This binding site sets a mixed chemical problem. The target offers a greasy patch (M8, A14, M18, L22, W25) fringed by charged residues (E5, R6, R10, E19, E26, K33, E73), so a binder has to bury nonpolar surface while still satisfying charges and polar groups. The target is a DUF960 domain-containing protein from Eubacteriales, and the sequence used may be one domain of it.

Target sequence: MKKIERYMTRGIQADVPMEIQLFLWELQTGIRKSNKEIDYLQVYDLIIEEGQQKIRHTSEEPEYEKEYVIQVEEPMTAKIYIIEDDYGDKLVETMLLAEEY

The binder is an 81-residue minibinder whose helices 1 and 2, with the loop between them, face the target.

Starting binder sequence: QNAIEDIISTFEQYVHQASRDDDPEFAFRFLEQMLRALRRLLARYGNPEVVRRLEELIERVEEIRRRYAAKIEAERRRRKR

Predicted starting complex, target first:
């Protein structure tokens, strides 16, 4: 299995609570473990519903969609990407705001 | 076990990225956020190996935060002169 390196952008550092960042990384780990191939672009839509954090995780190739509702201290609204770059000897996953793409 | 290992690995890479930051005040605040999260994790685990690794990671983050605090203080002194 290739080594995976994980990075985040200034926007993630500034705007996204650490609790949410860690949950998104958990979802990213989960989809990668469950599938041999995943879309290089994973989309996480965050909305606040009834005081709870709703997260809609989607990708296009292959098609994937799953929703989660979690309780966090600081719910937020955002569209967040995790993108993959394959360097041959390693994979790099970067978390960023969609507006930073 | 596997889940905590992925979390620790993610923090190790976050620490590496933060240690190379060119904005000391921003990096300092991000490292504080990381410390709060790491301390919460430490409180949840009793496994000695996990505790040891989390404590080592916390110490590394604290050391890097102290280096940024020193940079911030040095910059503040230069501007007041």
């Amino acid at each position: 299995m290739k080594k995976i390196e994980r990075y985040m952008t200034r926007g993630i550092q500034a705007d996204v609570p650490m609790e949410i960042q860690l949950f998104l990384w958990e979802l990213q780990t989960g989809i990668r473990k469950s599938n041999k191939e995943i879309d290089y672009l994973q989309v996480y839509d965050l909305i606040i519903e009834e005081g709870q954090q709703k997260i809609r995780h989607t990708s296009e190739e292959p098609e994937y969609e799953k929703e989660y509702v979690i309780q966090v201290e600081e719910p937020m609204t955002a569209k967040i990407y995790i993108i993959e770059d394959d360097y041959g000897d390693k994979l790099v996953e970067t978390m960023l705001l969609a507006e930073e793409y | 076990q596997n889940a905590i290992e992925d979390i620790i690995s993610t923090f190790e890479q976050y620490v590496h990225q933060a240690s190379r930051d060119d904005d000391p005040e921003f990096a300092f605040r991000f490292l504080e956020q990381m410390l709060r999260a790491l301390r919460r994790l430490l409180a949840r685990y009793g496994n000695p190996e996990v505790v040891r690794r989390l404590e080592e990671l916390i110490e590394r983050v604290e050391e890097i935060r102290r280096r940024y605090a020193a940079k911030i203080e040095a910059e503040r002194r230069r501007r007041k002169r």

Every structure and outcome here is computed by a prediction model; nothing has been measured in the laboratory. Each variant is made from the incumbent, the best design so far, and compared with it.

State how the Q17F, D23E and Q33F substitutions together alter the interaction between the binder and the target.

Result: The interaction is predicted to be greatly diminished, and the incumbent stays. In helix 1, Q17 packs on the target's Y7 and M8 and its side chain H-bonds to the backbone of M8; F17 packs on M8 and Q13 without that bond. In helix 2, Q33 H-bonds to the backbone of M18, while F33 only grazes Q13 and M18. In the loop, residue 23 sits at the edge of R10's reach either way. A likely reason is that phenylalanine cannot replace glutamine's hydrogen bonds.

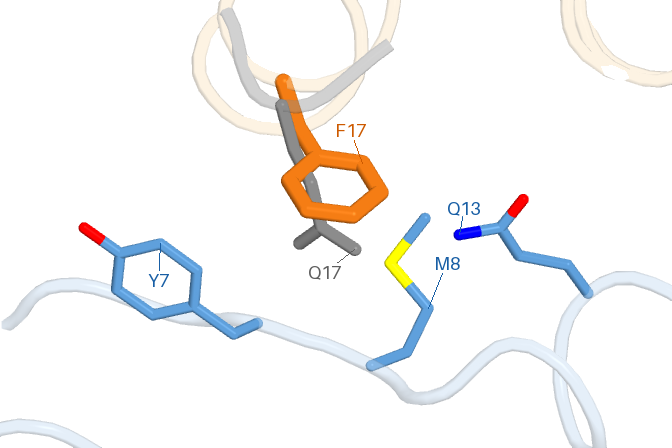
Q17F in close-up, with the old side chain gray, the new one orange and the target's Y7, M8 and Q13 blue. In every panel, a dashed line is a polar contact in that particular model; the text follows the consensus of the predictions, so the two can differ.

Quick question: do D6H, D23E and M34R make the binder bind the target better?

Result: No, it is predicted to bind far worse, and the incumbent stays. In helix 1, D6 forms a salt bridge with the target's K33; in helix 2, M34 packs on M18. The model does not settle on a placement for the variant, so its new contacts can't be read. One plausible factor is M34R, which brings a charge to a spot where a nonpolar side chain meets a nonpolar methionine.

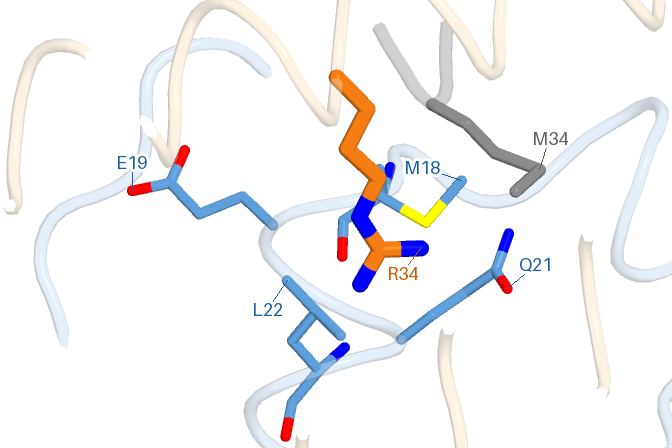
M34R laid onto the earlier design's pose, near the target's M18, E19, Q21 and L22.

Do T10V, F26L and E59R make this binder a better binder?

Result: Yes, the model predicts that they do, and this variant becomes the incumbent. In helix 1, T10 H-bonds to the target's R6 and packs on W25; V10 gives up the bond and keeps the packing. In helix 2, L26 covers R10, Q13 and A14 just as F26 does. E59, in helix 3, has no steady target contact, and neither does R59. Nearby, D21 gains an H-bond to Q13. Valine may simply suit the face of W25 better than threonine, but the three edits arrive together and none can be credited alone.

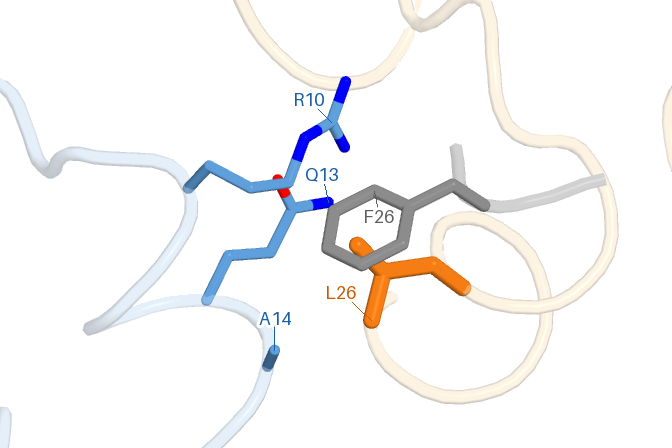
F26L in close-up, with the target's R10, Q13 and A14.

Is the combination V10M, Q13H and F30Y an upgrade over the incumbent for binding?

Result: No, it's predicted to be a large downgrade, and the incumbent stays. M10 still packs on the target's W25 and adds R6. In helix 1, Q13 packs on E5 and H-bonds to Y7; H13 packs on both but loses the bond. In helix 2, Y30 keeps F30's packing on M8, Q13 and M18 and even gains an H-bond to Q21. On contacts alone the variant looks no poorer, so they don't explain the size of the drop.

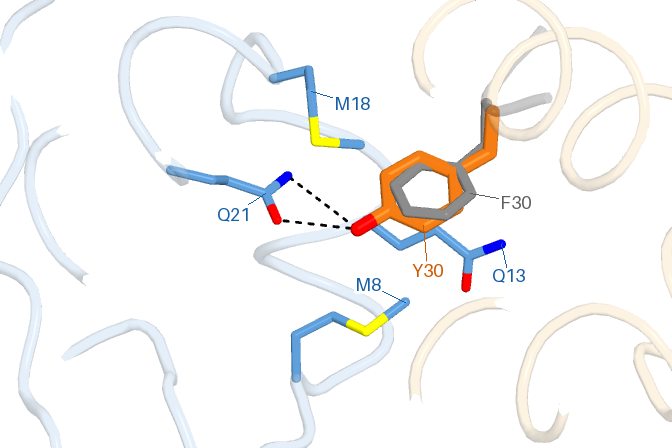
F30Y in close-up, with the target's M8, Q13, M18 and Q21.

State how the Y14S, R29I and F30H substitutions together alter the interaction between the binder and the target.

Result: The interaction is predicted to be greatly diminished, so the incumbent stays. Y14, in helix 1, packs on the target's M8, M18 and Q21 and H-bonds to Q21 and W25. F30, across in helix 2, packs on M8, Q13 and M18. R29 has no steady target contact. The variant gets no reliable pose. A probable reason is lost bulk: serine is far too small to fill tyrosine's place.

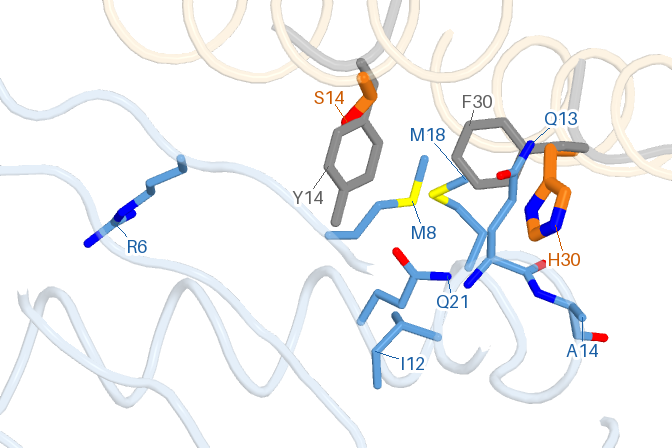
Y14S and F30H laid onto the earlier design's pose, near the target's R6, M8, I12, Q13, A14, M18 and Q21.

Quick question: do D6G, F11Y and Q13Y, all in helix 1, make the binder bind the target better?

Result: No, the model expects much worse binding, and the incumbent stays. D6 has only a light touch on the target's T29 and K33 in this incumbent, and G6 has none. Y11 packs on L22 as F11 does. Y13 packs on E5 and Y7 but lacks Q13's H-bond to Y7. These are modest changes for so large a drop; glycine's tendency to loosen a helix may contribute.

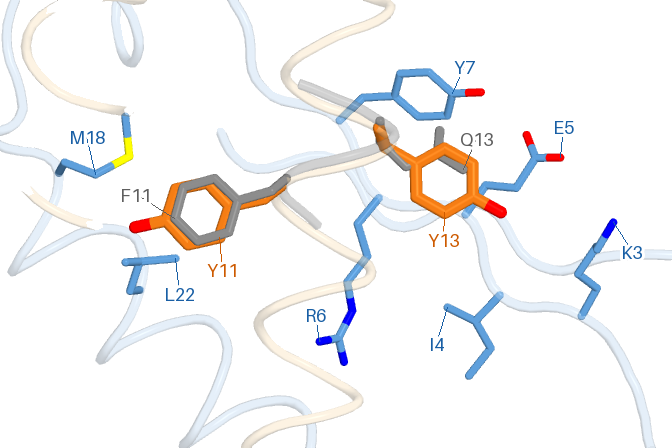
Q13Y and F11Y in close-up, with the target's K3, I4, E5, R6, Y7, M18 and L22.

Do N2T, D22E and L26F make this binder a better binder?

Result: No, it's predicted to be about the same, and the incumbent stays. F26 packs on the target's R10, Q13 and A14 exactly as L26 does. In the loop, D22 holds a salt bridge with R10 that E22 does not show, although the charge is unchanged. N2 only brushes K33, and T2 doesn't reach it. The likeliest reading is that leucine and phenylalanine are both greasy enough for position 26.

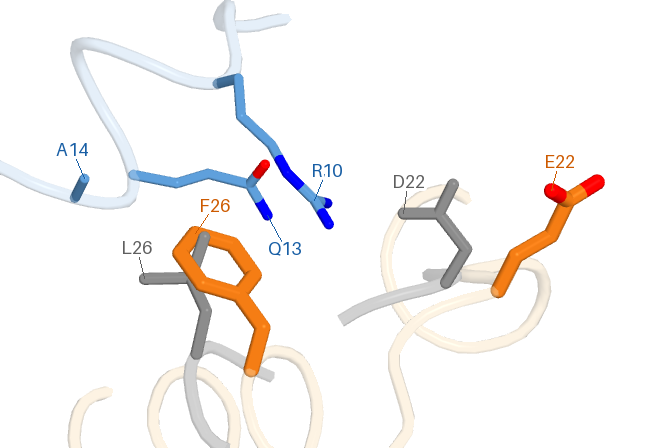
L26F and D22E in close-up, with the target's R10, Q13 and A14.

Is the combination N2S, Q17N and F28L an upgrade over the incumbent for binding?

Result: No, it's a predicted downgrade, and the incumbent stays. Q17 packs on the target's Y7 and M8 and H-bonds to the backbone of M8; N17 keeps only Y7. S2 loses a faint touch on K33, and residue 28, in helix 2, has no steady target contact before or after. Asparagine has the same amide as glutamine on a shorter side chain, which probably leaves it short of M8.

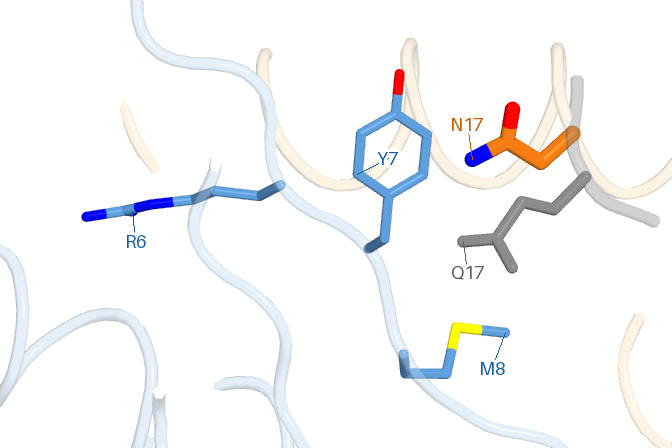
Q17N in close-up, with the target's R6, Y7 and M8.

State how the F11H, R29G and R40K substitutions together alter the interaction between the binder and the target.

Result: The interaction is predicted to be greatly diminished, and the incumbent stays. H11 still packs on the target's L22, as F11 does. At the far end of helix 2, R40 has salt bridges with E19 and E73, and K40 keeps only E73. R29 makes no steady contact, nor does G29. Histidine is more polar than phenylalanine and so perhaps a poorer partner for L22, though the edits can't be separated.

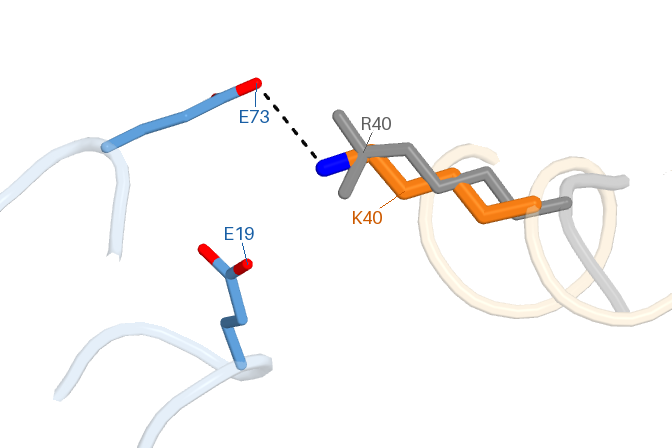
R40K in close-up, with the target's E19 and E73.

Quick question: do V10L, Y14F and D22M make the binder bind the target better?

Result: No, binding is predicted to fall sharply, and the incumbent stays. V10 packs on the target's W25, Y14 packs on M8, M18 and Q21 with H-bonds to Q21 and W25, and D22 pairs with R10. The model is unsure where the variant sits. Y14F removes just one hydroxyl, but that is the group phenylalanine would need to keep tyrosine's H-bonds, so its loss may matter here.

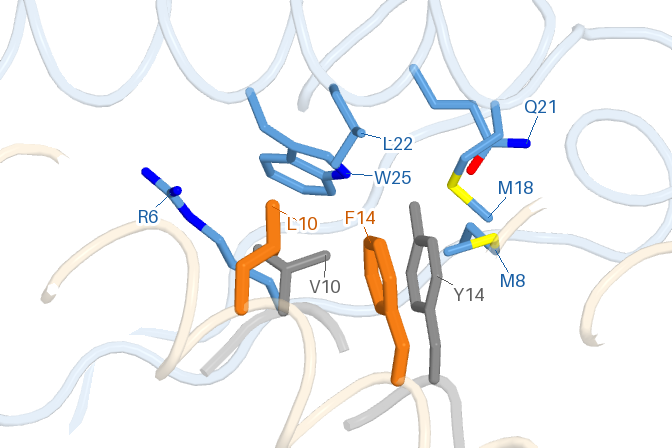
Y14F and V10L in close-up, with the target's R6, M8, M18, Q21, L22 and W25.

Do A3V, D21W and E55R make this binder a better binder?

Result: Yes, it is predicted to be better, and this variant becomes the incumbent. V3, in helix 1, packs on the target's E26, which A3 doesn't reach. In the loop, D21 gives up a salt bridge with R10 and an H-bond to Q13, while W21 packs on M8 and Q13. Residue 55, in helix 3, has no steady contact either way. I7 now packs on L22, but Q17 loses its contacts with M8. Tryptophan's large aromatic surface plausibly repays the lost charge, though the gain belongs to the set.

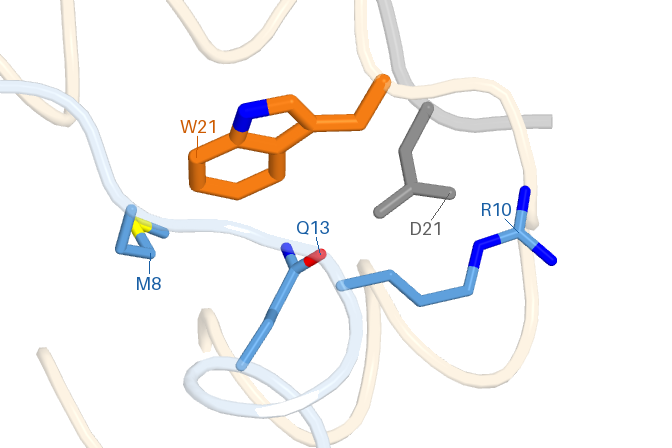
D21W in close-up, with the target's M8, R10 and Q13.

Is the combination F11Y, L26N and Q33Y an upgrade over the incumbent for binding?

Result: No, it's predicted to be a large downgrade, and the incumbent stays. F11 packs on the target's M18 and L22, L26 on R10, Q13 and A14, and Q33 both packs on M18 and H-bonds to its backbone. No trustworthy pose emerges for the variant. Asparagine is polar where leucine is greasy, which probably costs packing at position 26.

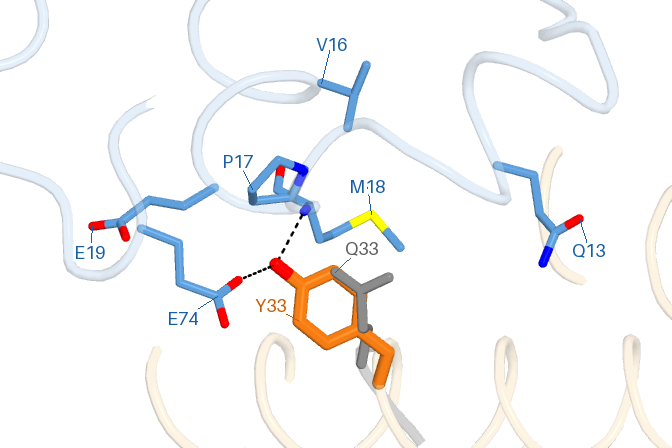
Q33Y in close-up, with the target's Q13, V16, P17, M18, E19 and E74.

State how the V10I, D23F and R40Y substitutions together alter the interaction between the binder and the target.

Result: The model predicts that they leave it essentially unaltered, and the incumbent stays. I10 keeps V10's packing on the target's L22 and W25 and adds R6. F23 packs on R10, where D23 has a salt bridge. Y40 loses R40's salt bridge with E73. Perhaps the added packing offsets the lost charge pairs.

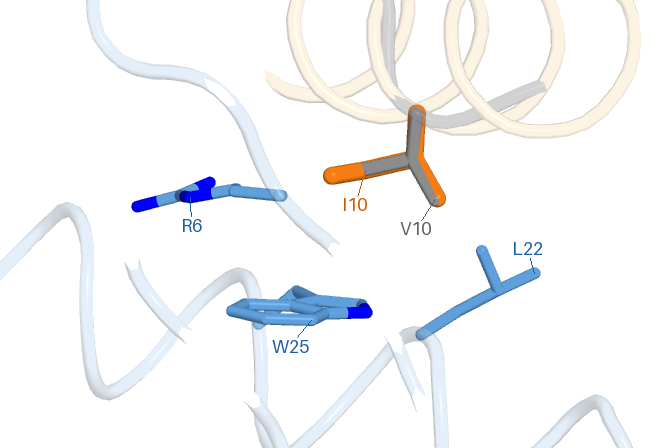
V10I in close-up, with the target's R6, L22 and W25.

Quick question: do Y14F, Q17F and Q33M make the binder bind the target better?

Result: No, it is predicted to bind far worse, and the incumbent stays. Y14 H-bonds to the target's Q21 and W25, Q17 to the backbone of R6, and Q33 to the backbone of M18. The variant's pose is too uncertain to read. All three replacements lack the polar groups that make these bonds, a likely reason for the loss.

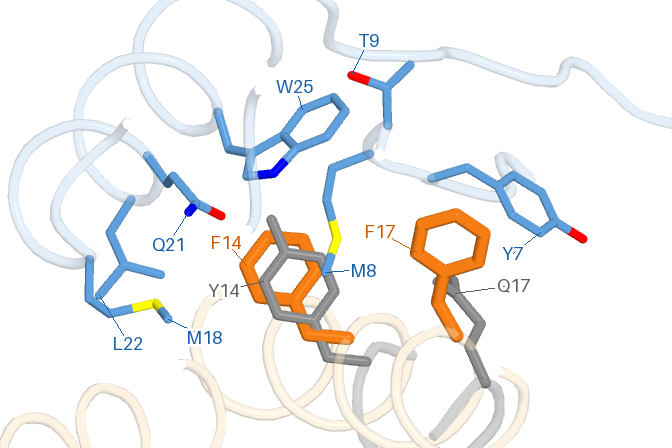
Y14F and Q17F laid onto the earlier design's pose, near the target's Y7, M8, T9, M18, Q21, L22 and W25.

Do V3A, Q13D and R20Y, all in helix 1, make this binder a better binder?

Result: No, it's predicted to be no different, and the incumbent stays. A3 loses V3's packing on the target's E26. D13 drops Q13's packing on E5 and R6 but keeps the H-bond to the backbone of R6. R20 scarcely meets Y7, and Y20 has no steady contact. The bond that D13 retains may help to hold this edge in place.

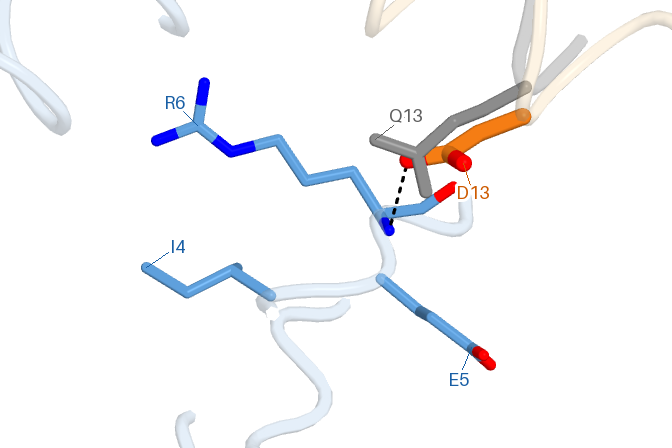
Q13D in close-up, with the target's I4, E5 and R6.

Is the combination D6Q, Y14L and R20L an upgrade over the incumbent for binding?

Result: No, the model calls it a large downgrade, and the incumbent stays. D6 has a salt bridge with the target's K33, despite lying near the like-charged E26, and Y14 packs on M8 and M18 while H-bonding to Q21 and W25. The variant's placement is unresolved. Leucine is greasy but can't form tyrosine's side-chain H-bonds, and glutamine can't supply aspartate's charge; either could contribute.

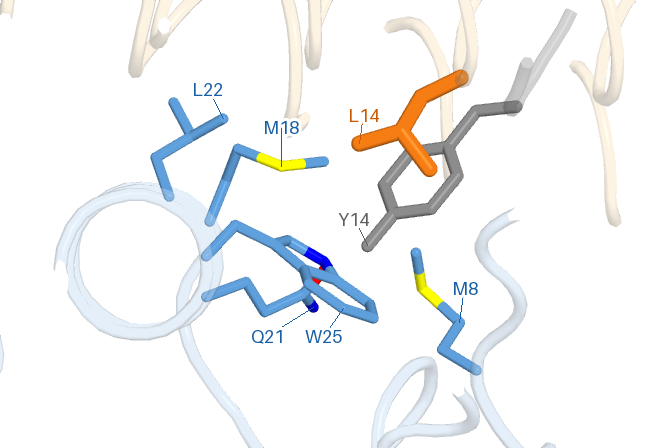
Y14L in close-up, with the target's M8, M18, Q21, L22 and W25.

State how the D6T, Q17N and F30L substitutions together alter the interaction between the binder and the target.

Result: The interaction is predicted to be diminished, and the incumbent stays. T6 swaps the salt bridge with the target's K33 for packing on W25 and an H-bond to T29. N17 still packs on Y7 but loses the H-bond to the backbone of R6. L30 covers M8, Q13 and M18 but no longer Q21. Shorter side chains at 17 and 30 probably reach less of the target.

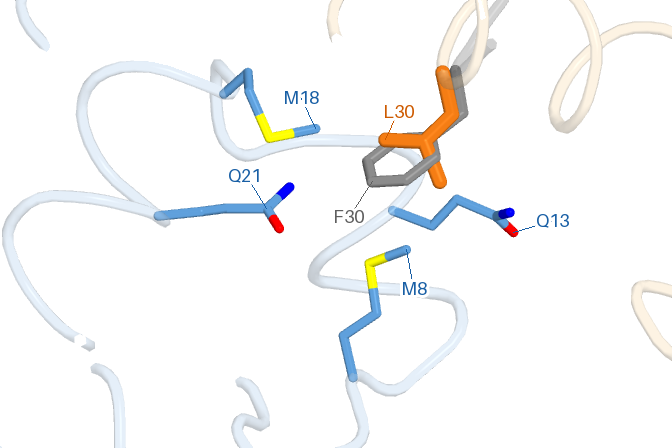
F30L in close-up, with the target's M8, Q13, M18 and Q21.

Quick question: do Q1K, S19A and A37V make the binder bind the target better?

Result: No, binding is predicted to stay about the same, and the incumbent stays. V37, in helix 2, packs on the target's M18, which A37 only skims. Residue 1 just brushes K33 before and after, and residue 19 has no steady contact. F30 loses its packing on Q21, which may cancel what V37 adds.

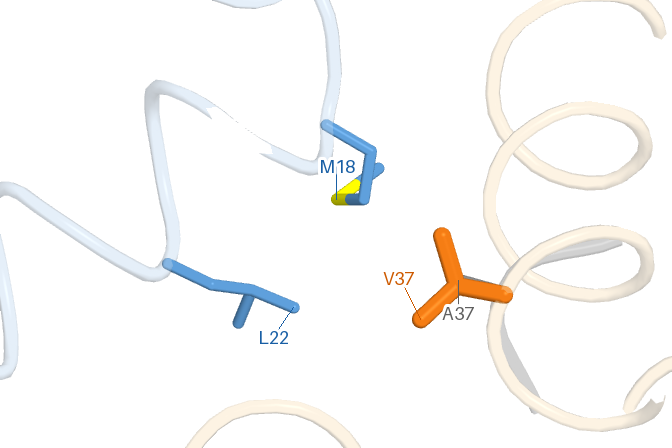
A37V in close-up, with the target's M18 and L22.

The overall best is therefore the variant that added A3V, D21W and E55R to T10V, F26L and E59R. It is predicted to bind better than the starting design.

Final binder sequence: QNVIEDIISVFEQYVHQASRWDDPELAFRFLEQMLRALRRLLARYGNPEVVRRLRELIRRVEEIRRRYAAKIEAERRRRKR

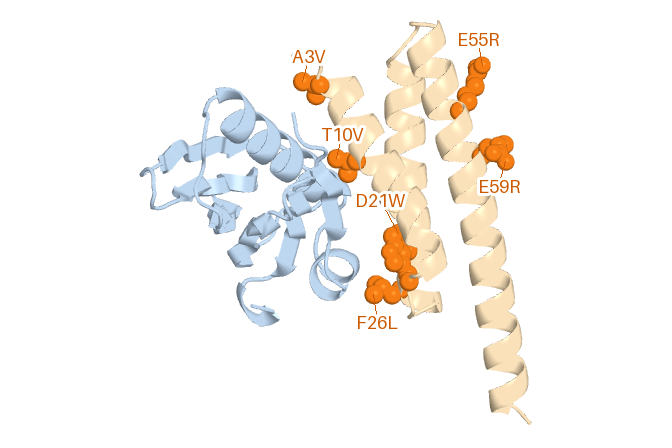
The whole final complex, with the target pale blue, the binder pale orange and the side chains that differ from the start shown as orange spheres.

What does this target want from a binder? The predictions favor a greasy core with polar groups at set points. Y14 looks central: serine, phenylalanine and leucine there all appear in much weaker variants, which suggests that it needs both an aromatic ring and a hydroxyl. F11 and F30 face the target's M18 and its neighbors, and every replacement tried falls in a losing set, even tyrosine. Position 26 accepts leucine or phenylalanine over R10, Q13 and A14, but asparagine appears only in a loss. Position 10, against W25, accepts valine or isoleucine; leucine and methionine appear only in losses. Glutamine is the safer choice at 17 and 33, where its side chain H-bonds to the target's backbone. An acid at position 6 suits K33, and each substitute for it sits in a losing set. In the loop, W21 belongs to the best design, while acids at 22 and 23 can pair with R10 without each being essential. R40 can pair with E73, yet one variant without it holds level. Best avoided are a charge at position 34, greasy replacements for Q17 or Q33, and small or polar ones in the core. Because edits came in groups, these are leanings to test one at a time, not settled rules.